The target is a CDGSH-type iron-binding zinc finger domain-containing protein from Mycoplasmatota.

Target sequence: MKIEITKNGPYKVIGNIPLTEKKLVSVDGKTEVKKIKDYPSAETTYLCRCGKSKHAPYCDGTHKTFFDGTLTASRGKDSDIPMTDPEIAVMQNKIKGVSGPLSVSGFVRISDEVGTFEPKTKVSLCRCGASKNKPFCDGTHQAINYHDKH

Starting binder sequence: GPDYLRRVVEAIELILPDLTKEDPNRLASALEEFFNRVGKDENGYYVVSREEYEILKRAYNILDIGIKAGIMSPRANDLFDRIHVTLYRYERQ

Computed backbone of the complex, before any changes:
């Protein structure tokens, strides 16, 4: 199971990693994370990175006309840490009223043609298209009031 | 001891819906001080008390929310991994 980042295009998700939608909500003054749904299983899935797909969270090819997806984050060391309970959560932030990043958990390997990013317990991947630290979310989705498109 | 970390966790929990990038860094500093004082076993894993375990679970939740909201720093992310392993080890004993 792994994520390959395509040049100026989507995240290519390989190996049927569980894909969910989750929301941040306020319940009695406390922030909670609640699952909205499970997406269908697929051996390969292409997830929008450009922020303009009409079929979010999936890529629909819209990136091809405009998206500069240049990655600025440093690649890191490879690791022997095994994946544990891998998941990709498509985040919705009901507190701030925006759509959020992809939350990738379980030490999932993420790479592009240049190299591999250091595996982490959990990371946030930009899907709004506007992070200044691509592929990682930097909070820009809130500043631009990002919402999934239909 | 755990008093400083507890105070930082409690302060941040009061403002969870309004988290900013500053909050994960403040928590990261408290976690670094905590882990510098906590002993390790022969395999290099942190050994924590029941009280320390409960505080770390709360810190873990704050950082998890930060990740899901897209406001984490690399420093805070590294500490998230350390907490994850520490909690996992505690729960398996």
């Amino acid at each position: 199971m792994k994520i390959e980042i395509t040049k100026n295009g989507p995240y290519k998700v390989i190996g049927n990693i569980p894909l969910t939608e989750k929301k941040l909500v306020s319940v009695d003054g406390k922030t909670e994370v609640k699952k909205i749904k499970d997406y269908p299983s697929a051996e390969t899935t292409y997830l929008c990175r450009c922020g303009k797909s009409k079929h979010a969270p999936y890529c629909d090819g819209t990136h091809k006309t405009f998206f500069d997806g240049t990655l600025t984050a440093s690649r890191g060391k490879d690791s022997d840490i095994p994946m544990t309970d891998p998941e990709i959560a498509v985040m919705q932030n009901k507190i701030k009223g925006v759509s959020g990043p992809l939350s990738v958990s379980g030490f999932v390997r993420i790479s592009d043609e240049v190299g591999t990013f250091e595996p982490k317990t959990k990371v946030s991947l930009c899907r709004c298209g506007a992070s200044k630290n691509k592929p990682f979310c930097d909070g820009t989705h809130q500043a631009i009031n990002y919402h999934d498109k239909h | 001891g755990p008093d400083y970390l507890r105070r930082v966790v409690e302060a941040i929990e009061l403002i969870l819906p309004d988290l900013t990038k500053e909050d994960p860094n403040r928590l990261a500093s408290a976690l670094e001080e905590f882990f510098n004082r906590v002993g390790k076993d022969e395999n290099g894993y942190y050994v924590v008390s029941r009280e320390e375990y409960e505080i770390l679970k709360r810190a873990y939740n704050i950082l998890d929310i930060g990740i899901k909201a897209g406001i984490m720093s690399p420093r805070a992310n590294d500490l998230f991994d350390r907490i994850h392993v520490t909690l996992y080890r505690y729960e398996r004993q």

All structures and effects on binding described here are computed predictions, not laboratory measurements.

## Design 1: K68E and D78S

Together, the binder mutations K68E and D78S are predicted to be neutral, so the starting binder remains the reference, the best design so far. In helix 3, glutamate replaces a like-charge pairing with target K122 by a salt bridge and hydrogen-bonds to target S103, but loses packing against target L24. In helix 4, serine gives up a salt bridge to target K120. Gains and losses may cancel.

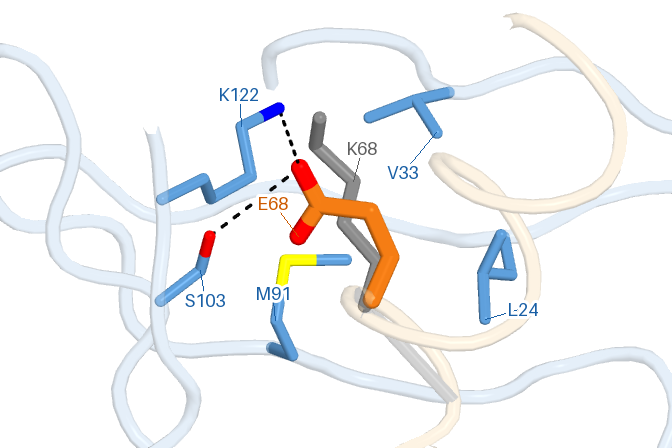
K68E near target S103 and K122, with the old side chain gray, the new one orange and target residues blue. The close-ups each come from a single predicted structure, whose polar contacts are dashed; a bond that most other predictions lack is treated as absent in the text.

## Design 2: D18R and N77D

D18R with N77D is predicted to be strongly deleterious. In the reference, loop residue D18 grazes target K96, and N77 in helix 4 hydrogen-bonds to the backbone of target K122. The mutant cannot be placed reliably, so its contacts offer no explanation.

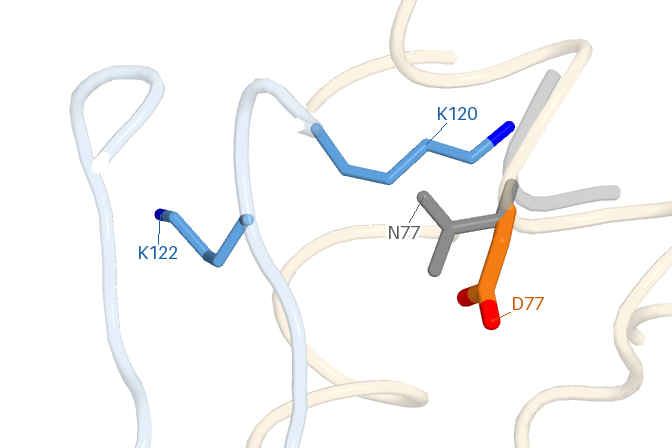
N77D beside target K120 and K122.

## Design 3: L16E

L16E makes the binder less likely to bind, by the model. The loop leucine only brushes target T31, and the mutant's placement is uncertain. A negative charge may be unwelcome here, though the contacts do not show why.

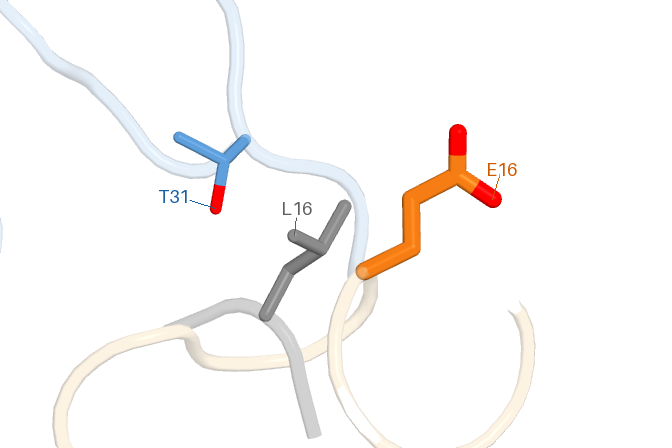
L16E near target T31, with the variant laid onto the reference pose.

## Design 4: I65L and D78L

With I65L and D78L, the modelled interface deteriorates sharply, leaving no dependable binding mode. Originally, I65 in helix 3 rests against target T31 and D78 pairs with target K120. Design 1 tolerates losing that pair, which casts suspicion on the altered branching at 65, but neither mutation is tested alone.

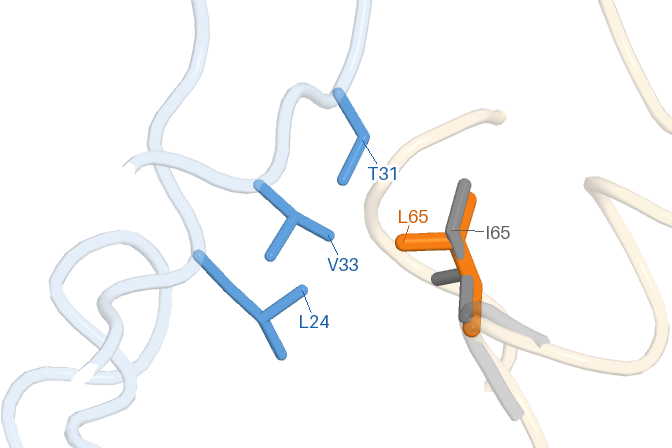
I65L laid onto the reference pose, near target L24, T31 and V33.

## Design 5: L16V and D78E

L16V plus D78E is predicted to be harmless but no advance, and the reference stands. Valine sits against target T31 more closely than leucine, while E78 loses the salt bridge to target K120. Keeping a charge does not guarantee keeping its partner.

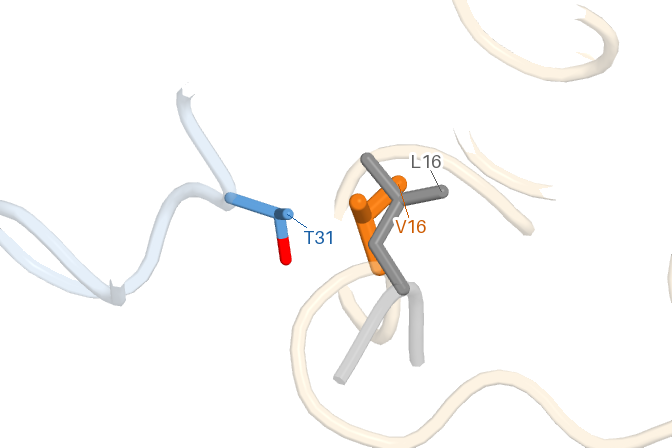
L16V next to target T31.

## Design 6: I67L

I67L is predicted to be beneficial and gives the new reference. This helix 3 residue retains its packing against target K122 and V123 and its backbone hydrogen bond to target S124, and now packs against that serine too. The two side chains are isomers, so the gain probably comes from shape.

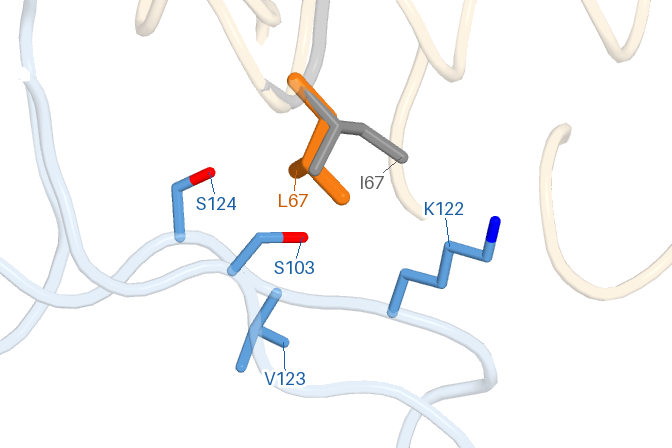
I67L among target K122, V123 and S124.

## Design 7: A69E and N77H

With A69E and N77H, the modelled interface improves, and both are carried forward. In helix 3, A69 offers only a backbone hydrogen bond to target H141. Glutamate keeps it, adds another to target Q142, lies against target L24 and forms a salt bridge with target K96. H77 turns glancing contacts into packing against target K120 and V123 and a hydrogen bond to the target K122 backbone. The larger side chains seem to outweigh lost polar contacts at binder D78 and D81.

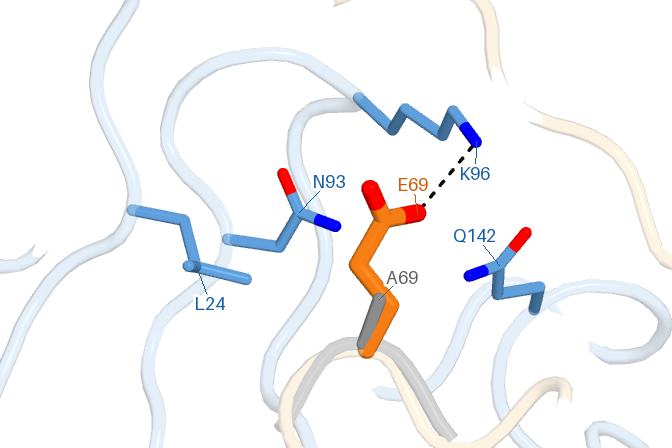
A69E with target L24, K96 and Q142.

## Design 8: L16G and H77Q

The pair L16G and H77Q is predicted to be harmful. Glycine loses the backbone hydrogen bond that L16 now makes to target T31, perhaps by loosening the loop. Glutamine still bonds to the target K122 backbone but lacks the ring's packing against target K120 and V123.

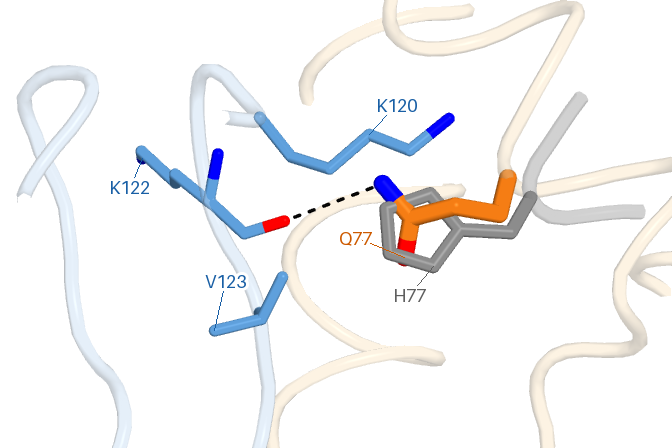
H77Q beside target K120, K122 and V123.

## Design 9: L67S and I71A

A binder carrying L67S and I71A is less likely to bind, by the model. Serine preserves the backbone bond to target S124 but none of leucine's packing. Loop residue A71 gains contact with target D138, while neighbouring G70 loses its backbone bond to target G139. Reduced packing at 67 is a plausible cause.

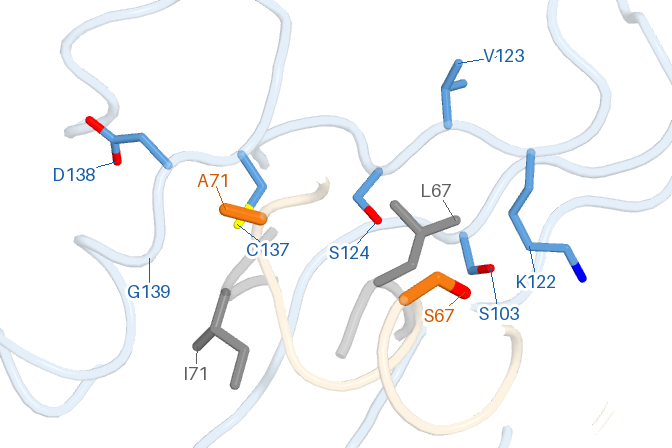
L67S and I71A near target K122, S124, D138 and G139.

## Design 10: P2I and E69A

P2I with the reversion E69A is predicted to be deleterious. Position 2, in helix 1, has no lasting target contact either way, whereas A69 forfeits the salt bridge to target K96 and packing against target L24. The reversion is the likelier cause.

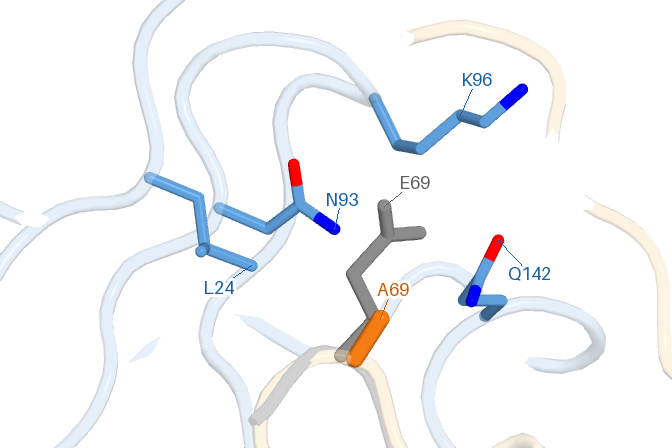
E69A near target L24 and K96.

## Design 11: K68R and I71R

Under K68R and I71R, the modelled interface deteriorates. R68 stays near target K122 and also approaches target K22. Where I71 skims target Q142, R71 lies close to target K96. Repulsion from these lysines may be responsible, and binder L16 and P17 lose contacts as well.

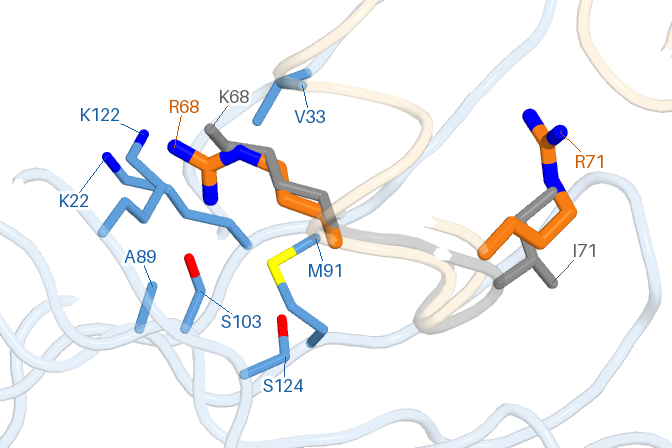
K68R and I71R with target K22, M91 and K122.

## Design 12: L16F and E69A

Combining L16F with E69A is predicted to be harmful. Phenylalanine trades a backbone bond to target T31 for packing against target K30 and T31, while alanine again lets go of target L24 and K96. This second setback involving E69A suggests that the glutamate matters.

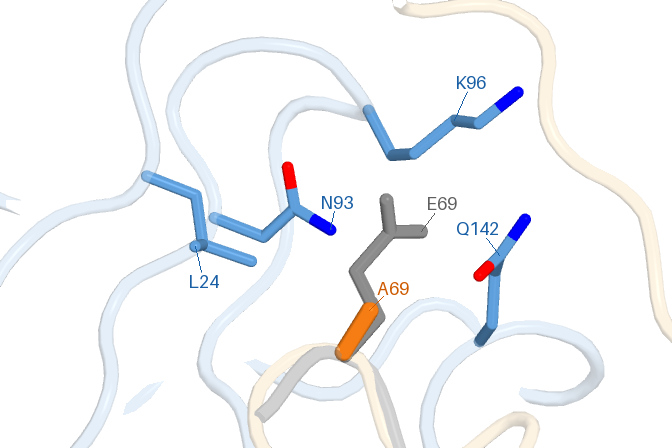
E69A among target L24, N93, K96 and Q142.

## Design 13: P17M and H84T

P17M and H84T leave the binder far less likely to bind, by the model. Loop residue P17 nestles against target S26, G29 and I95; methionine finds no steady partner, and binder L16 and L19 lose their backbone bonds to the target. In helix 4, T84 still touches target T121, so the loop looks the likelier problem.

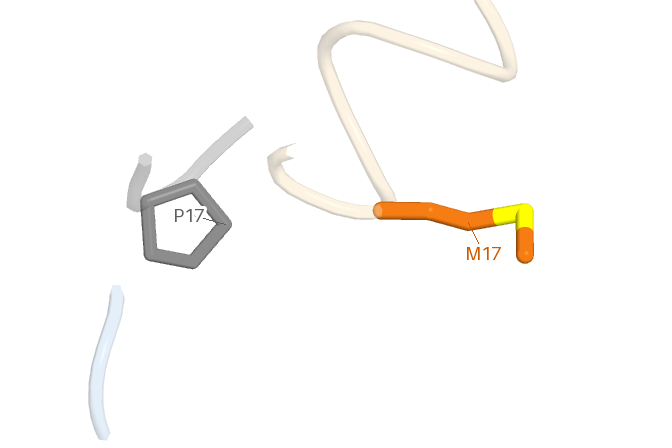
P17M, with the reference binder laid onto the new pose.

## Design 14: D81E and H84F

D81E with H84F is predicted to be helpful, and this design becomes the reference. In helix 4, E81 exchanges a salt bridge to target K120 for packing against target K120 and T121, plus hydrogen bonds to the threonine's backbone and side chain. F84 keeps contact with target T121 and reaches target F107. Longer reach and aromatic packing may both contribute.

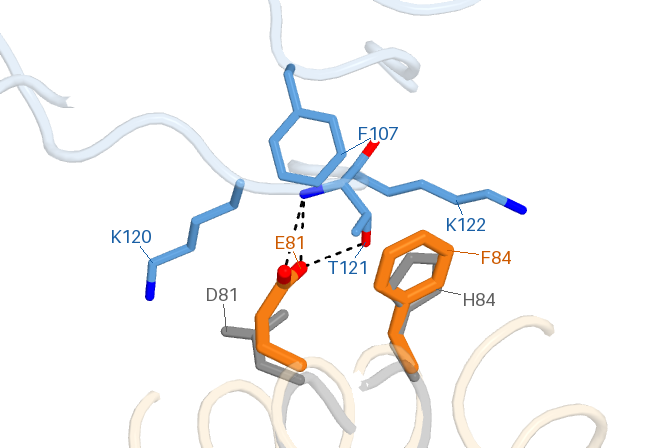
D81E and H84F beside target F107, K120 and T121.

## Design 15: L67Q and K68I

Introducing L67Q and K68I is predicted to be deleterious. Glutamine adds hydrogen bonds to target S103 and S124 but stops packing against target V123 and S124. Isoleucine removes the like charge near target K122, yet loses target L24 and V33. Binder L16 and P17 also shed contacts, and the polar gains apparently fail to compensate.

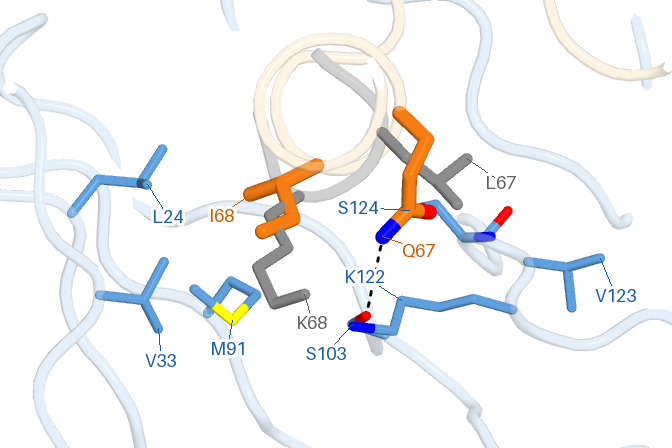
L67Q and K68I near target M91, S103, K122 and S124.

## Design 16: E13S and P17I

With E13S and P17I, the modelled interface deteriorates severely. E13 in helix 1 has only a faint contact with target G29 to lose. I17 loses all of proline's contacts, and the loop's backbone bonds to target T31 and K96 vanish again. Proline's rigid ring may hold this loop in shape.

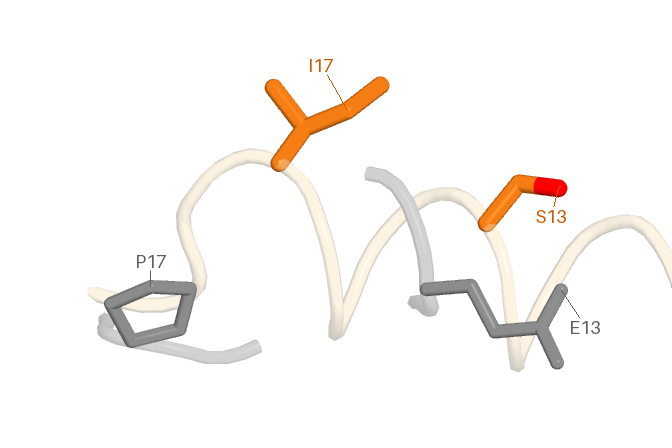
E13S and P17I, with the reference binder laid onto the new pose.

## Design 17: L19M and K68D

L19M together with K68D is predicted to be beneficial, and both are kept. M19 maintains the loop's backbone bond to target K96. Aspartate gives up packing against target L24 and V33, but hydrogen-bonds to target S103 and turns repulsion from target K122 into a salt bridge. Elsewhere, binder L16 gains packing against target T31 and binder K21 loses its bond to target D138. Charge reversal plausibly helps, though it is not isolated, and K68E makes similar contacts in the neutral design 1.

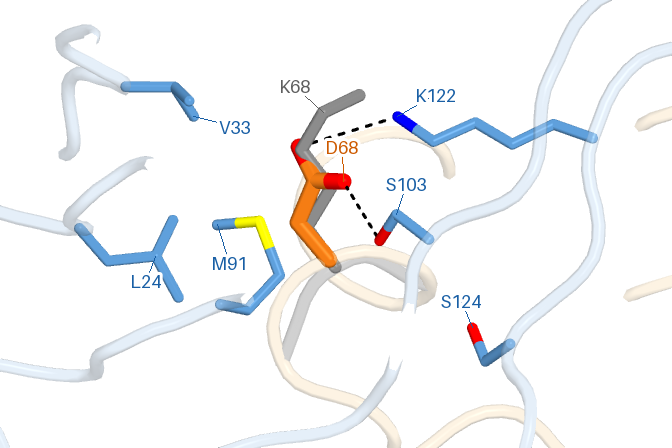
K68D with target M91, S103 and K122.

## What the predictions favor

Design 17 is the best overall and is far more likely to bind than the start, by the model. It carries L19M, I67L, K68D, A69E, N77H, D81E and H84F.

Final sequence: GPDYLRRVVEAIELILPDMTKEDPNRLASALEEFFNRVGKDENGYYVVSREEYEILKRAYNILDIGLDEGIMSPRAHDLFERIFVTLYRYERQ

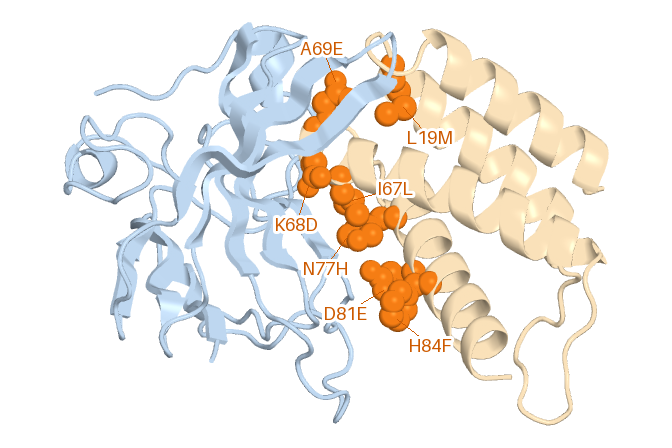
The final complex, with the target pale blue, the binder pale orange and mutated side chains as orange spheres.

In helix 3, the predictions favor acidic residues facing the target's lysines: D64 and D68 toward target K122, and E69 toward target K96. They also favor hydrophobic packing from I65 and from L67, the only gain traced to a single mutation. In helix 4, they favor rings at 77, 80 and 84 and a glutamate at 81, covering target K120 through V123 and target F107. In the loops, they favor proline at 17 and leucine or valine at 16, with binder M19 and G70 supplying backbone hydrogen bonds.

The predictions argue against replacing binder P17, placing glutamate at 16, making 67 polar, trimming 69 to alanine, or putting arginines at 68 and 71. Most of these lessons come from paired mutations, so each position's share remains an inference.